# Editing a nanobody against SNF11

The starting design was a 118-residue nanobody (VHH) modelled against the transcription regulatory protein SNF11 from Saccharomycetaceae.

Target sequence: MEIGDSYQSQEGFGQGVPRAEDEQLQYKIQLLLHINSILLARVMQMAGGNGEGSVPEQLQPIASQYLKRVHANLQCISQINQGARSAKPLISDAPQLLVQQPAQDILAKLYLLMTRVFEIW

Starting nanobody: QVQLQESGGGLVQAGGSLRLSCAASAAISSLDFVGWYRQAPGKERAAAAAASSDGRTFAADSVKGRFTISRDNAKNTVYLQMNSLKPEDTAVYYCAALRVSDYIRAYWGQGTQVTVSS

The predicted pose of the binder on its target:
């Protein structure tokens, strides 16, 4: 497998210098991955932190929605990596949050950022 | 029932590398997500890296570019390759998995200590 999808010219970069569009696509990918890491961590927290646990029944719909969002984001990343440079996440509205101040939650802020980033580009 | 057992932790100097292993008692191809979480002293457990059953991986910003999750389905083992280790990577590292069926279930290993000295 070629790990060096690195962009460089003869001055020490084998794949050429990244274009501005490529930098924007990498930012989109990293943003979706950051969101996914938070979504997944919260599902793990709902299921508890020891041995084996189930997400409580009342939280099952929220956990399921979070995992659907993880899959939607991964699908978008796959489309971008396969050349669909205009791909957008299937689920862009903010998720239901289990916090006292939802508007200040990092996940809500990241979804606002995601919507803006994918709208502009 | 899925049991997860970590190994490969230990003491390493900053800039060094370690590879953690997580042996699963069931086929890891049947788990919807597998991942590594860590808990540093005085902090809450946080995600380090994860992989979906279709092979896509993702990592927390703090370890991006340095940690790589992988799996070997034949050995029912999940790995975490940790490079360019920093003292702030010192933590107990837990293997974890999610199985999605009628209920979303999680499985946690017991943890392995990683200590990075300066």
């Amino acid at each position: 497998m070629e790990i060096g999808d690195s962009y460089q010219s003869q001055e020490g970069f084998g794949q050429g210098v990244p274009r501005a569009e490529d930098e924007q696509l990498q930012y989109k990918i990293q943003l979706l991955l950051h969101i996914n890491s938070i979504l997944l961590a919260r599902v793990m927290q709902m299921a508890g932190g020891n041995g084996e646990g189930s997400v409580p029944e009342q939280l099952q719909p929220i956990a399921s929605q979070y995992l659907k969002r993880v899959h939607a984001n991964l699908q978008c990343i796959s489309q971008i990596n396969q050349g669909a440079r205009s791909a957008k996440p299937l689920i862009s509205d903010a998720p239901q949050l289990l916090v006292q101040q939802p508007a200040q939650d990092i996940l809500a802020k990241l979804y606002l950022l995601m919507t803006r980033v994918f709208e502009i580009w | 029932q899925v049991q997860l057992q970590e190994s490969g932790g230990g003491l390493v100097q900053a800039g060094g590398s370690l590879r953690l292993s997580c042996a699963a008692s069931a086929a890891i191809s049947s788990l919807d997500f597998v991942g590594w979480y860590r808990q540093a002293p005085g902090k809450e457990r946080a995600a380090a890296a994860a992989a979906s059953s279709d092979g896509r991986t993702f990592a927390a910003d703090s370890v991006k570019g340095r940690f790589t999750i992988s799996r070997d389905n034949a050995k029912n083992t999940v790995y975490l390759q940790m490079n360019s280790l920093k003292p702030e990577d010192t933590a107990v590292y837990y293997c974890a998995a999610l199985r999605v069926s009628d209920y979303i279930r999680a499985y946690w290993g017991q943890g392995t200590q990683v200590t990075v000295s300066s």

Residues are numbered sequentially along each chain, not by an antibody scheme. Every structure and binding effect described here, however plausible, is a prediction rather than a measurement.

The nanobody lay across a helical face of the target and an adjoining loop. Its CDR1 residue Phe33 rested on the target's Leu40, Leu67, Val70 and His71, with CDR2 alongside. CDR3 reached from the target's Val43 and Met44 to the loop spanning Gly49 to Val55, where its Ile104 and Ala106 formed backbone hydrogen bonds with the target's Val55 and Gly53. Framework residues also took part, with the binder's Tyr37 and Trp108 both meeting the target's Met44.

Each design was made from the running best and compared with it. All edits were in the nanobody.

## CDR2 on the helical face

The first edit was Phe58→Tyr, at a CDR2 residue that lay against the target's Leu33, Asn36, Ser37, Leu40, Val70 and Leu74. It was predicted to diminish binding sharply. Tyrosine kept these neighbors except Val70, and the binder's Arg45 gained a hydrogen bond to the target's Asn50. The added hydroxyl had no apparent partner, so it probably fitted poorly among largely nonpolar side chains.

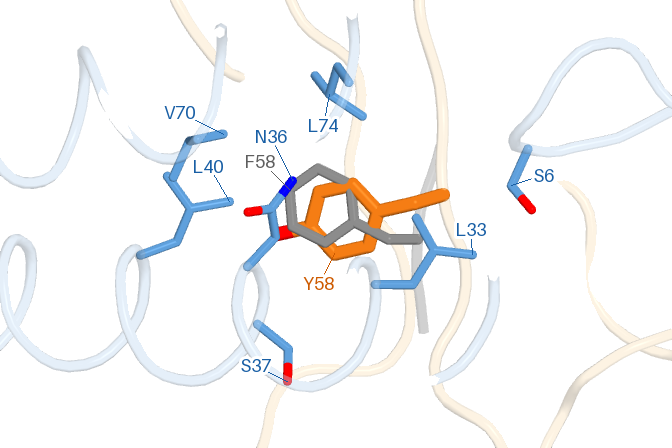
Phe58→Tyr near the target's Leu33, Leu40, Val70 and Leu74, with the old side chain in gray, the new one in orange and target residues in blue. The close-ups each come from a single predicted structure, whose polar contacts are dashed; some don't hold up in repeat predictions, and the text doesn't count them.

## CDR3 between Met44 and the target loop

Tyr107→Pro replaced a ring that leaned on the target's Glu52. This design underperformed badly in silico, and its placement on the target was uncertain. Proline restricts the backbone and lacks an amide hydrogen, so it may have disturbed the flanking Ala106 and Trp108, both hydrogen-bonded to the target loop.

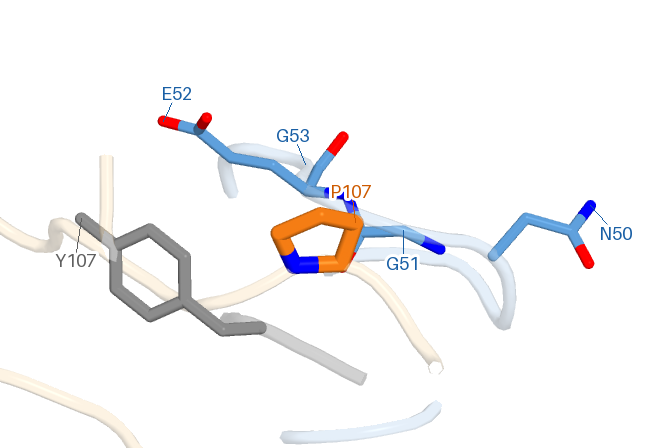
Tyr107→Pro overlaid on the earlier pose, beside the target's Asn50, Gly51, Glu52 and Gly53.

At the base of CDR3, Ala97→Tyr enlarged a residue that only grazed the target's Met44. The modelled interaction got weaker. Tyrosine was just as marginal to the interface, so the contacts did not explain the loss.

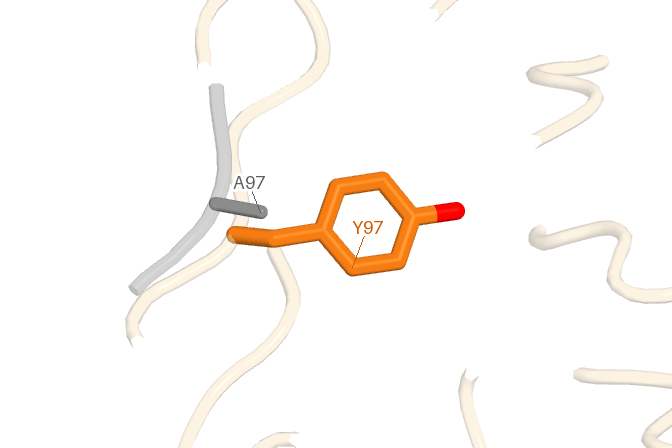
Ala97→Tyr, with no target residue close enough to be drawn.

Next door, Leu98→Phe changed a side chain seated on the target's Val43 and Met44. The edit was computed to be highly unfavorable, and no reliable binding arrangement emerged. Although both residues are hydrophobic, a broad, rigid ring may not fit the space that suited leucine.

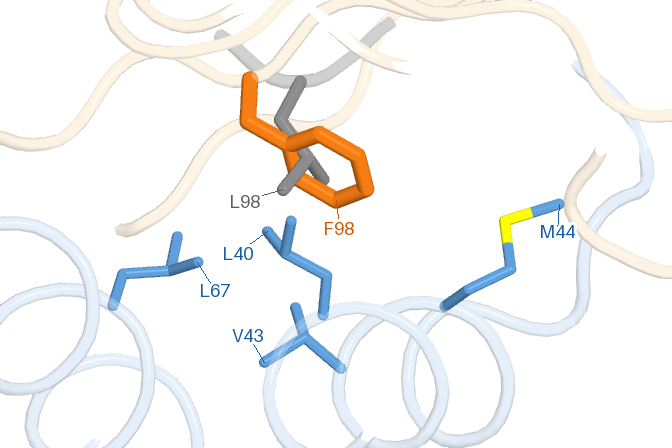
Leu98→Phe among the target's Leu40, Val43, Met44 and Leu67.

Arg105→Trp altered a residue that formed a salt bridge with the target's Glu52 and touched Ser54. By the score, the result was far inferior. Its position on the target could not be trusted, but losing the positive charge opposite Glu52 was a likely cause, perhaps compounded by tryptophan's bulk.

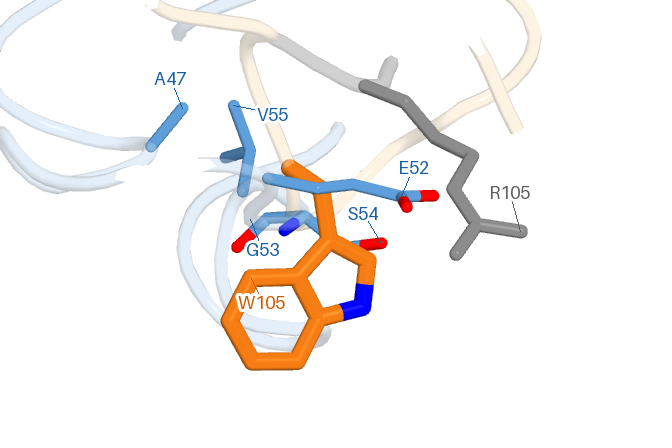
Arg105→Trp overlaid on the earlier pose, near the target's Glu52, Gly53 and Ser54.

Ala97→Asp returned to the alanine at the fringe of the target's Met44. Predicted binding fell steeply, and the model gave no dependable pose. Taken with the tyrosine result, this suggested a spot within the nanobody that has little tolerance for either bulk or charge.

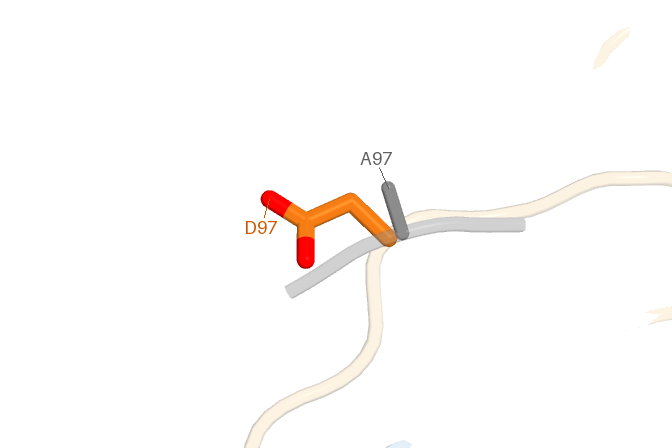
Ala97→Asp overlaid on the earlier pose, with no target residue within drawing range.

## CDR3 around Val55 and Gln60

Tyr103→Gly/Ile104→Phe changed adjacent residues. Tyr103 had rested on the target's Gln60. Ile104 had touched Val55, Ala63, Ser64 and Leu67, with its backbone hydrogen-bonded to Val55 and Gln60. The pair was predicted to boost binding, and this design became the running best.

Gly103 formed a backbone hydrogen bond with the target's Val55. Phe104 kept its own bond to Val55 and the earlier packing, and now lay against Gln60 instead of hydrogen-bonding to it. Elsewhere, the binder's Tyr37 left the target's Met44, and its Arg45 and Trp108 lost hydrogen bonds to the target's Gly49 and Gly48, respectively. Glycine's flexibility may have let CDR3 settle while the ring covered more surface, but neither edit could be credited alone.

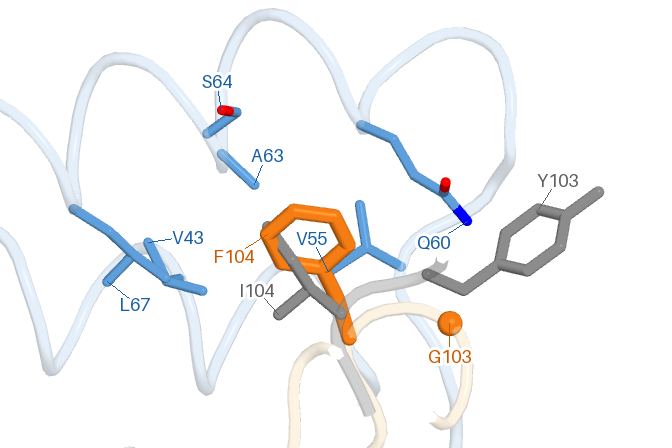
Tyr103→Gly/Ile104→Phe beside the target's Val55, Gln60, Ala63, Ser64 and Leu67.

Phe104→Asn put a small polar group in place of the ring spanning the target's Val55, Gln60, Ala63, Ser64 and Leu67. The modelled interaction became much weaker. Asparagine still touched Val55 and hydrogen-bonded to Gln60, and the binder's Arg105 picked up the target's Gly53. However, the other packing at 104 and the backbone bond to Val55 disappeared. A new polar contact apparently could not replace a hydrophobic anchor.

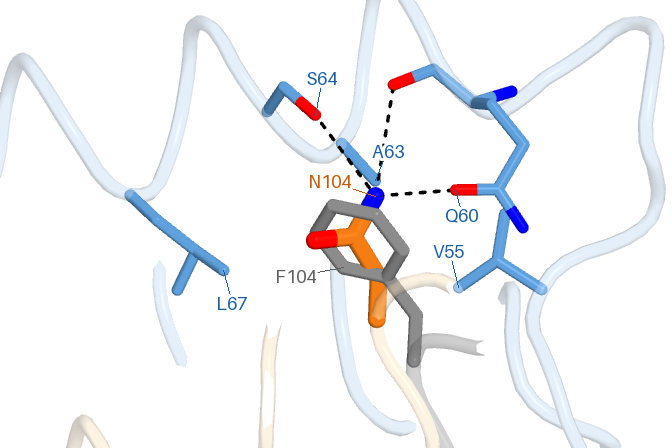
Phe104→Asn with the target's Val55, Gln60, Ala63, Ser64 and Leu67.

Leu98→Trp/Phe104→Asp edited that same ring together with the leucine, which now touched the target's Leu67 as well as Val43 and Met44. The combination was computed to be very unfavorable and left the binding geometry unresolved. Crowding at 98 and a charge against nonpolar surface at 104 were both plausible causes, and this design could not separate them.

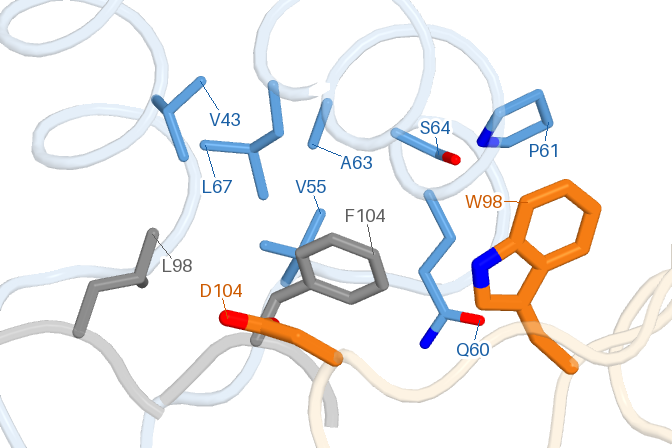
Leu98→Trp/Phe104→Asp near the target's Val43, Val55, Gln60 and Leu67.

## CDR2 from Leu33 to Ser78

Phe58→Ile removed the ring lying on the target's Leu33, Asn36, Ser37, Leu40, Val70 and Leu74. The design outperformed the running best in silico and took its place. Isoleucine packed against only Asn36 and Ser37, and the binder's Gly103 lost its bond to the target's Val55. This shrinking footprint did not account for the gain, though a compact nonpolar side chain may have let CDR2 sit more comfortably.

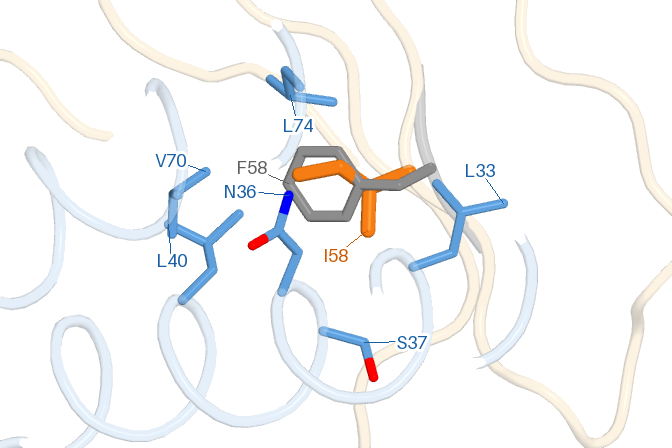
Phe58→Ile facing the target's Leu33, Asn36, Ser37, Leu40 and Leu74.

In Arg56→Tyr/Ala59→Asp, the outgoing arginine had touched the target's Leu74 and hydrogen-bonded to Ser78, while the alanine had merely brushed Leu33. This design was inferior by the score. Tyr56 lay against Leu74 and Ser78 without the hydrogen bond, and Asp59 hardly reached Leu33 and Ser37. The missing bond or the shift toward negative charge could have been responsible.

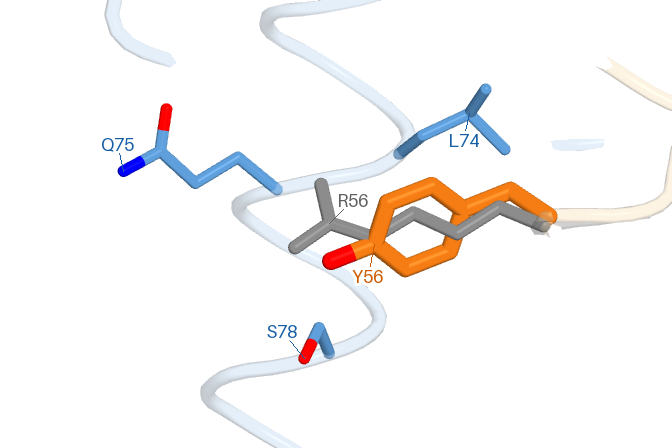
Arg56→Tyr beside the target's Leu74, Gln75 and Ser78.

Arg56→Pro changed only the residue that engaged the target's Leu74 and Ser78. It was predicted to diminish binding greatly. Proline made no lasting contact with the target, probably because it lacked arginine's reach and hydrogen-bonding groups, and it may also have bent CDR2.

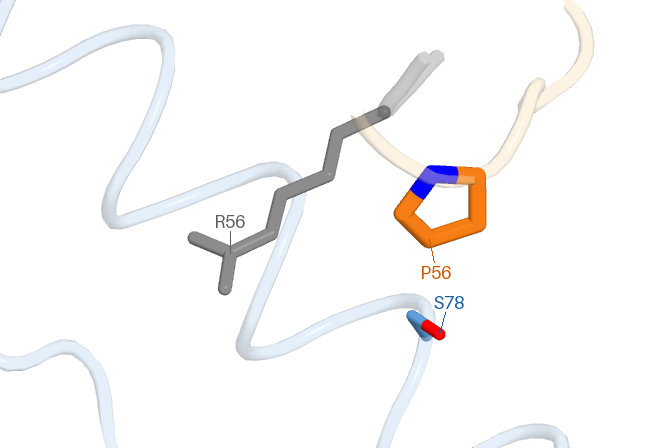
Arg56→Pro near the target's Ser78, with the earlier binder overlaid on the new pose.

Ala59→Tyr enlarged the residue that skimmed the target's Leu33. The edit was computed to be favorable and was carried into a new running best. Tyr59 made a backbone-to-backbone hydrogen bond with the target's His34. The backbone of the binder's Asp61 also bonded to His34, and its framework Ala47 met the target's Ser37. Since the new bonds used the binder's main chain, tyrosine likely helped indirectly, by positioning this segment against the helix.

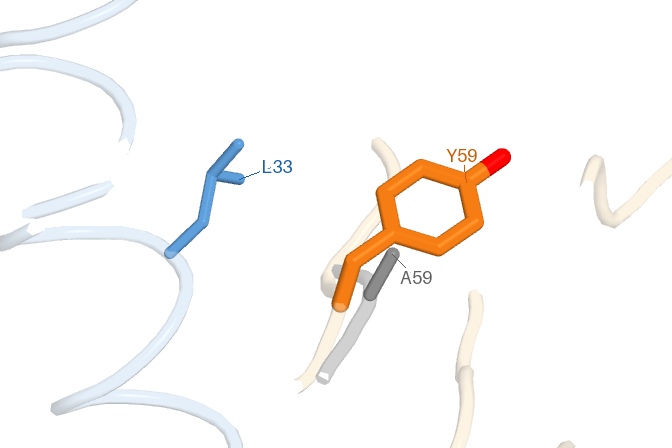
Ala59→Tyr next to the target's Leu33.

Ile58→Thr made a smaller, more polar residue of one that by then touched the target's Asn36, Ser37 and Leu74. The modelled interaction weakened drastically. Threonine hydrogen-bonded to the backbone of the target's Leu33, but the earlier packing vanished, along with both bonds to His34 and the binder's Ala47 contact with Ser37. Like tyrosine at this position, it suggested that a hydroxyl was poorly suited here.

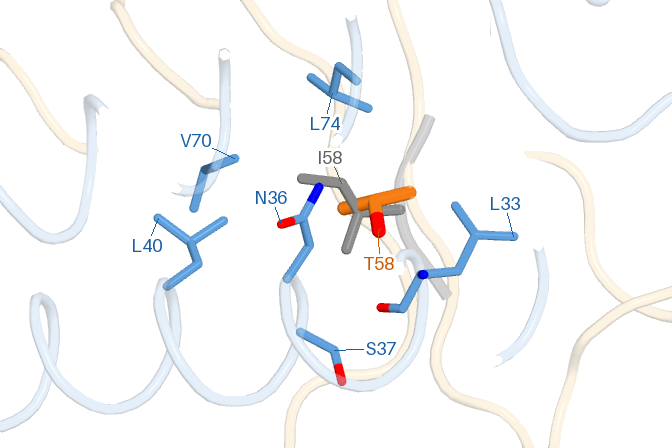
Ile58→Thr facing the target's Leu33, Asn36, Ser37 and Leu74.

## CDR3 and its neighbors across the interface

Leu98→Phe/Gly103→Lys altered the leucine on the target's Val43, Met44 and Leu67, plus a glycine in only faint contact with Ser54, Val55 and Gln60. The design was markedly inferior by the score, with no convincing placement on the target. Phe98 alone had already caused a large predicted loss, so little could be concluded about lysine.

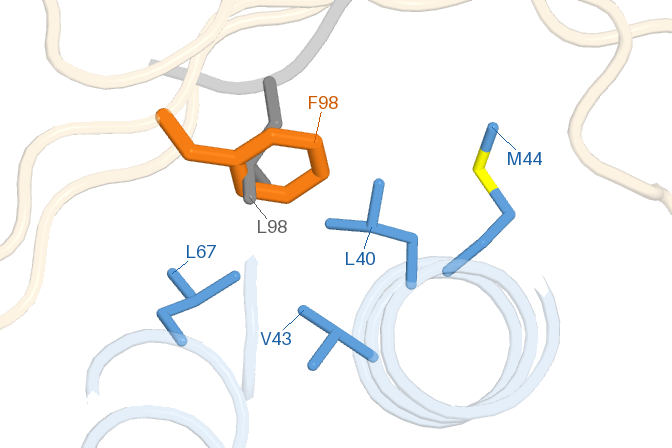
Leu98→Phe near the target's Leu40, Val43, Met44 and Leu67.

Ile58→Phe/Phe104→Ile restored two starting residues, replacing the isoleucine on the target's Asn36, Ser37 and Leu74 and the ring between Val55 and Leu67. It underperformed by a wide margin in silico.

Phe58 regained the target's Leu33 and Leu40, while Ile104 no longer packed against Gln60. The binder's Arg45, Lys64 and Trp108 gained hydrogen bonds, but its Tyr59 lost the bond to the target's His34, and its Tyr37 and Ala47 parted from the target's Ala41 and Ser37. The larger residue at 58 may have displaced CDR2, although the edit at 104 could have contributed too.

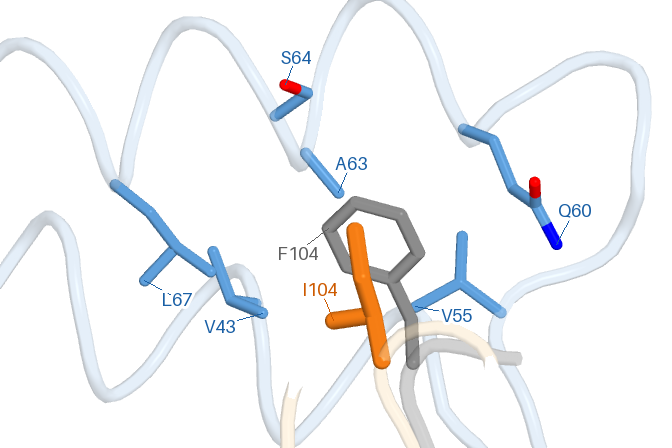
Phe104→Ile among the target's Val55, Gln60, Ala63, Ser64 and Leu67.

Phe104→Leu exchanged the ring on the target's Val55, Gln60, Ala63, Ser64 and Leu67 for a branched aliphatic chain. Predicted binding was essentially unchanged, and phenylalanine stayed. Leucine kept the backbone bond to Val55 and the packing on Val55 and Gln60, but gave up the rest. Nonpolar contact near Val55 therefore seemed to matter more than aromaticity.

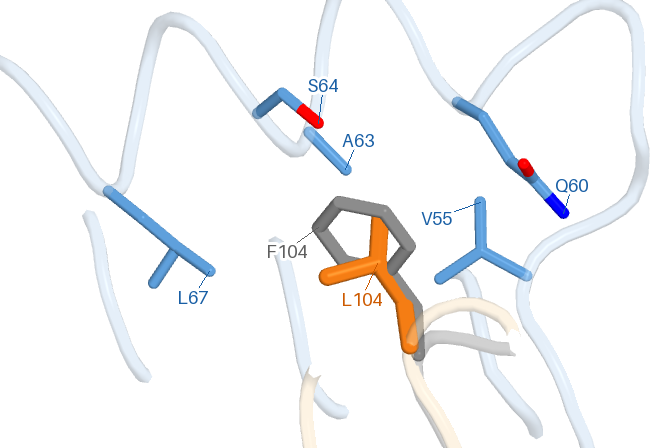
Phe104→Leu beside the target's Val55, Gln60, Ala63, Ser64 and Leu67.

Arg105→Lys edited the residue that paired with the target's Glu52 and touched Gly53. The two designs were about level by the score, so arginine was retained. Lysine preserved the salt bridge and lay against Glu52, while the binder's Arg45 gained a hydrogen bond to the backbone of the target's Gly49. Positive charge appeared to be the main requirement.

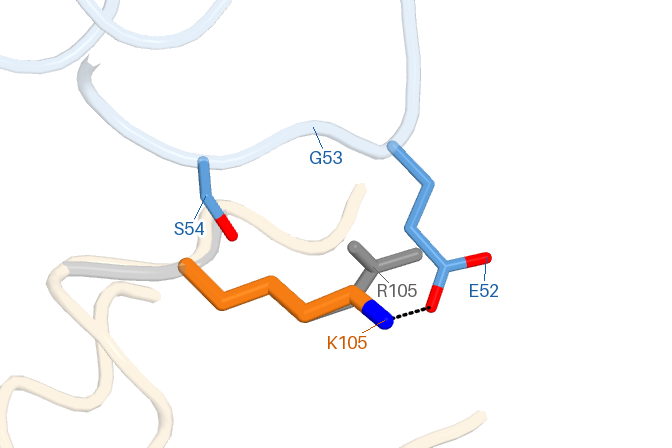
Arg105→Lys with the target's Glu52, Gly53 and Ser54.

## The resulting complex

The best design overall carried Phe58→Ile/Ala59→Tyr/Tyr103→Gly/Ile104→Phe. It was far superior to the start by the score, and its interface was predicted with confidence.

Final nanobody: QVQLQESGGGLVQAGGSLRLSCAASAAISSLDFVGWYRQAPGKERAAAAAASSDGRTIYADSVKGRFTISRDNAKNTVYLQMNSLKPEDTAVYYCAALRVSDGFRAYWGQGTQVTVSS

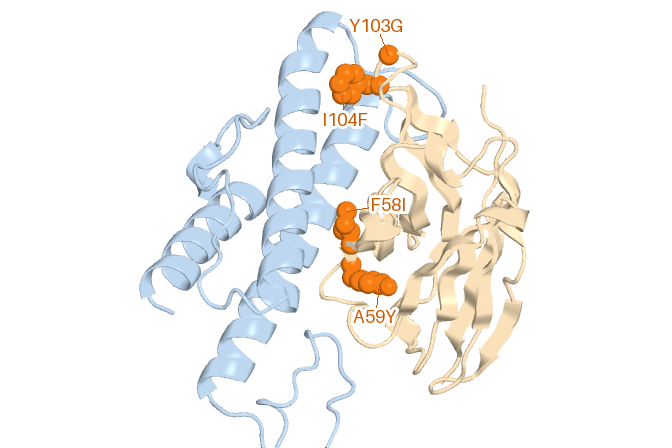
The whole final complex, with the target in pale blue, the binder in pale orange and side chains that differ from the start as orange spheres.

## What SNF11 asks of a binder

In CDR3, the predictions favored leucine at 98 against the target's Val43, Met44 and Leu67, and phenylalanine or leucine at 104 against Val55 and Gln60. They also favored arginine or lysine at 105, opposite the target's Glu52. Glycine at 103 belonged to the best design, but its own contribution was never isolated.

In CDR2, they favored arginine at 56 reaching the target's Leu74 and Ser78, compact nonpolar isoleucine at 58, and tyrosine at 59, whose backbone met the target's His34. The binder's Phe33, Ala106 and Trp108 were part of both the starting and final interfaces but were not varied.

The predictions argued against proline at 56 or 107, tyrosine or threonine at 58, bulk or charge at 97, an aromatic ring at 98, a small polar residue at 104 and tryptophan at 105. Extra hydrogen bonds appeared in several designs that were predicted to bind less well, so a side chain's fit and its effect on the neighboring backbone seemed a better guide than the number of contacts.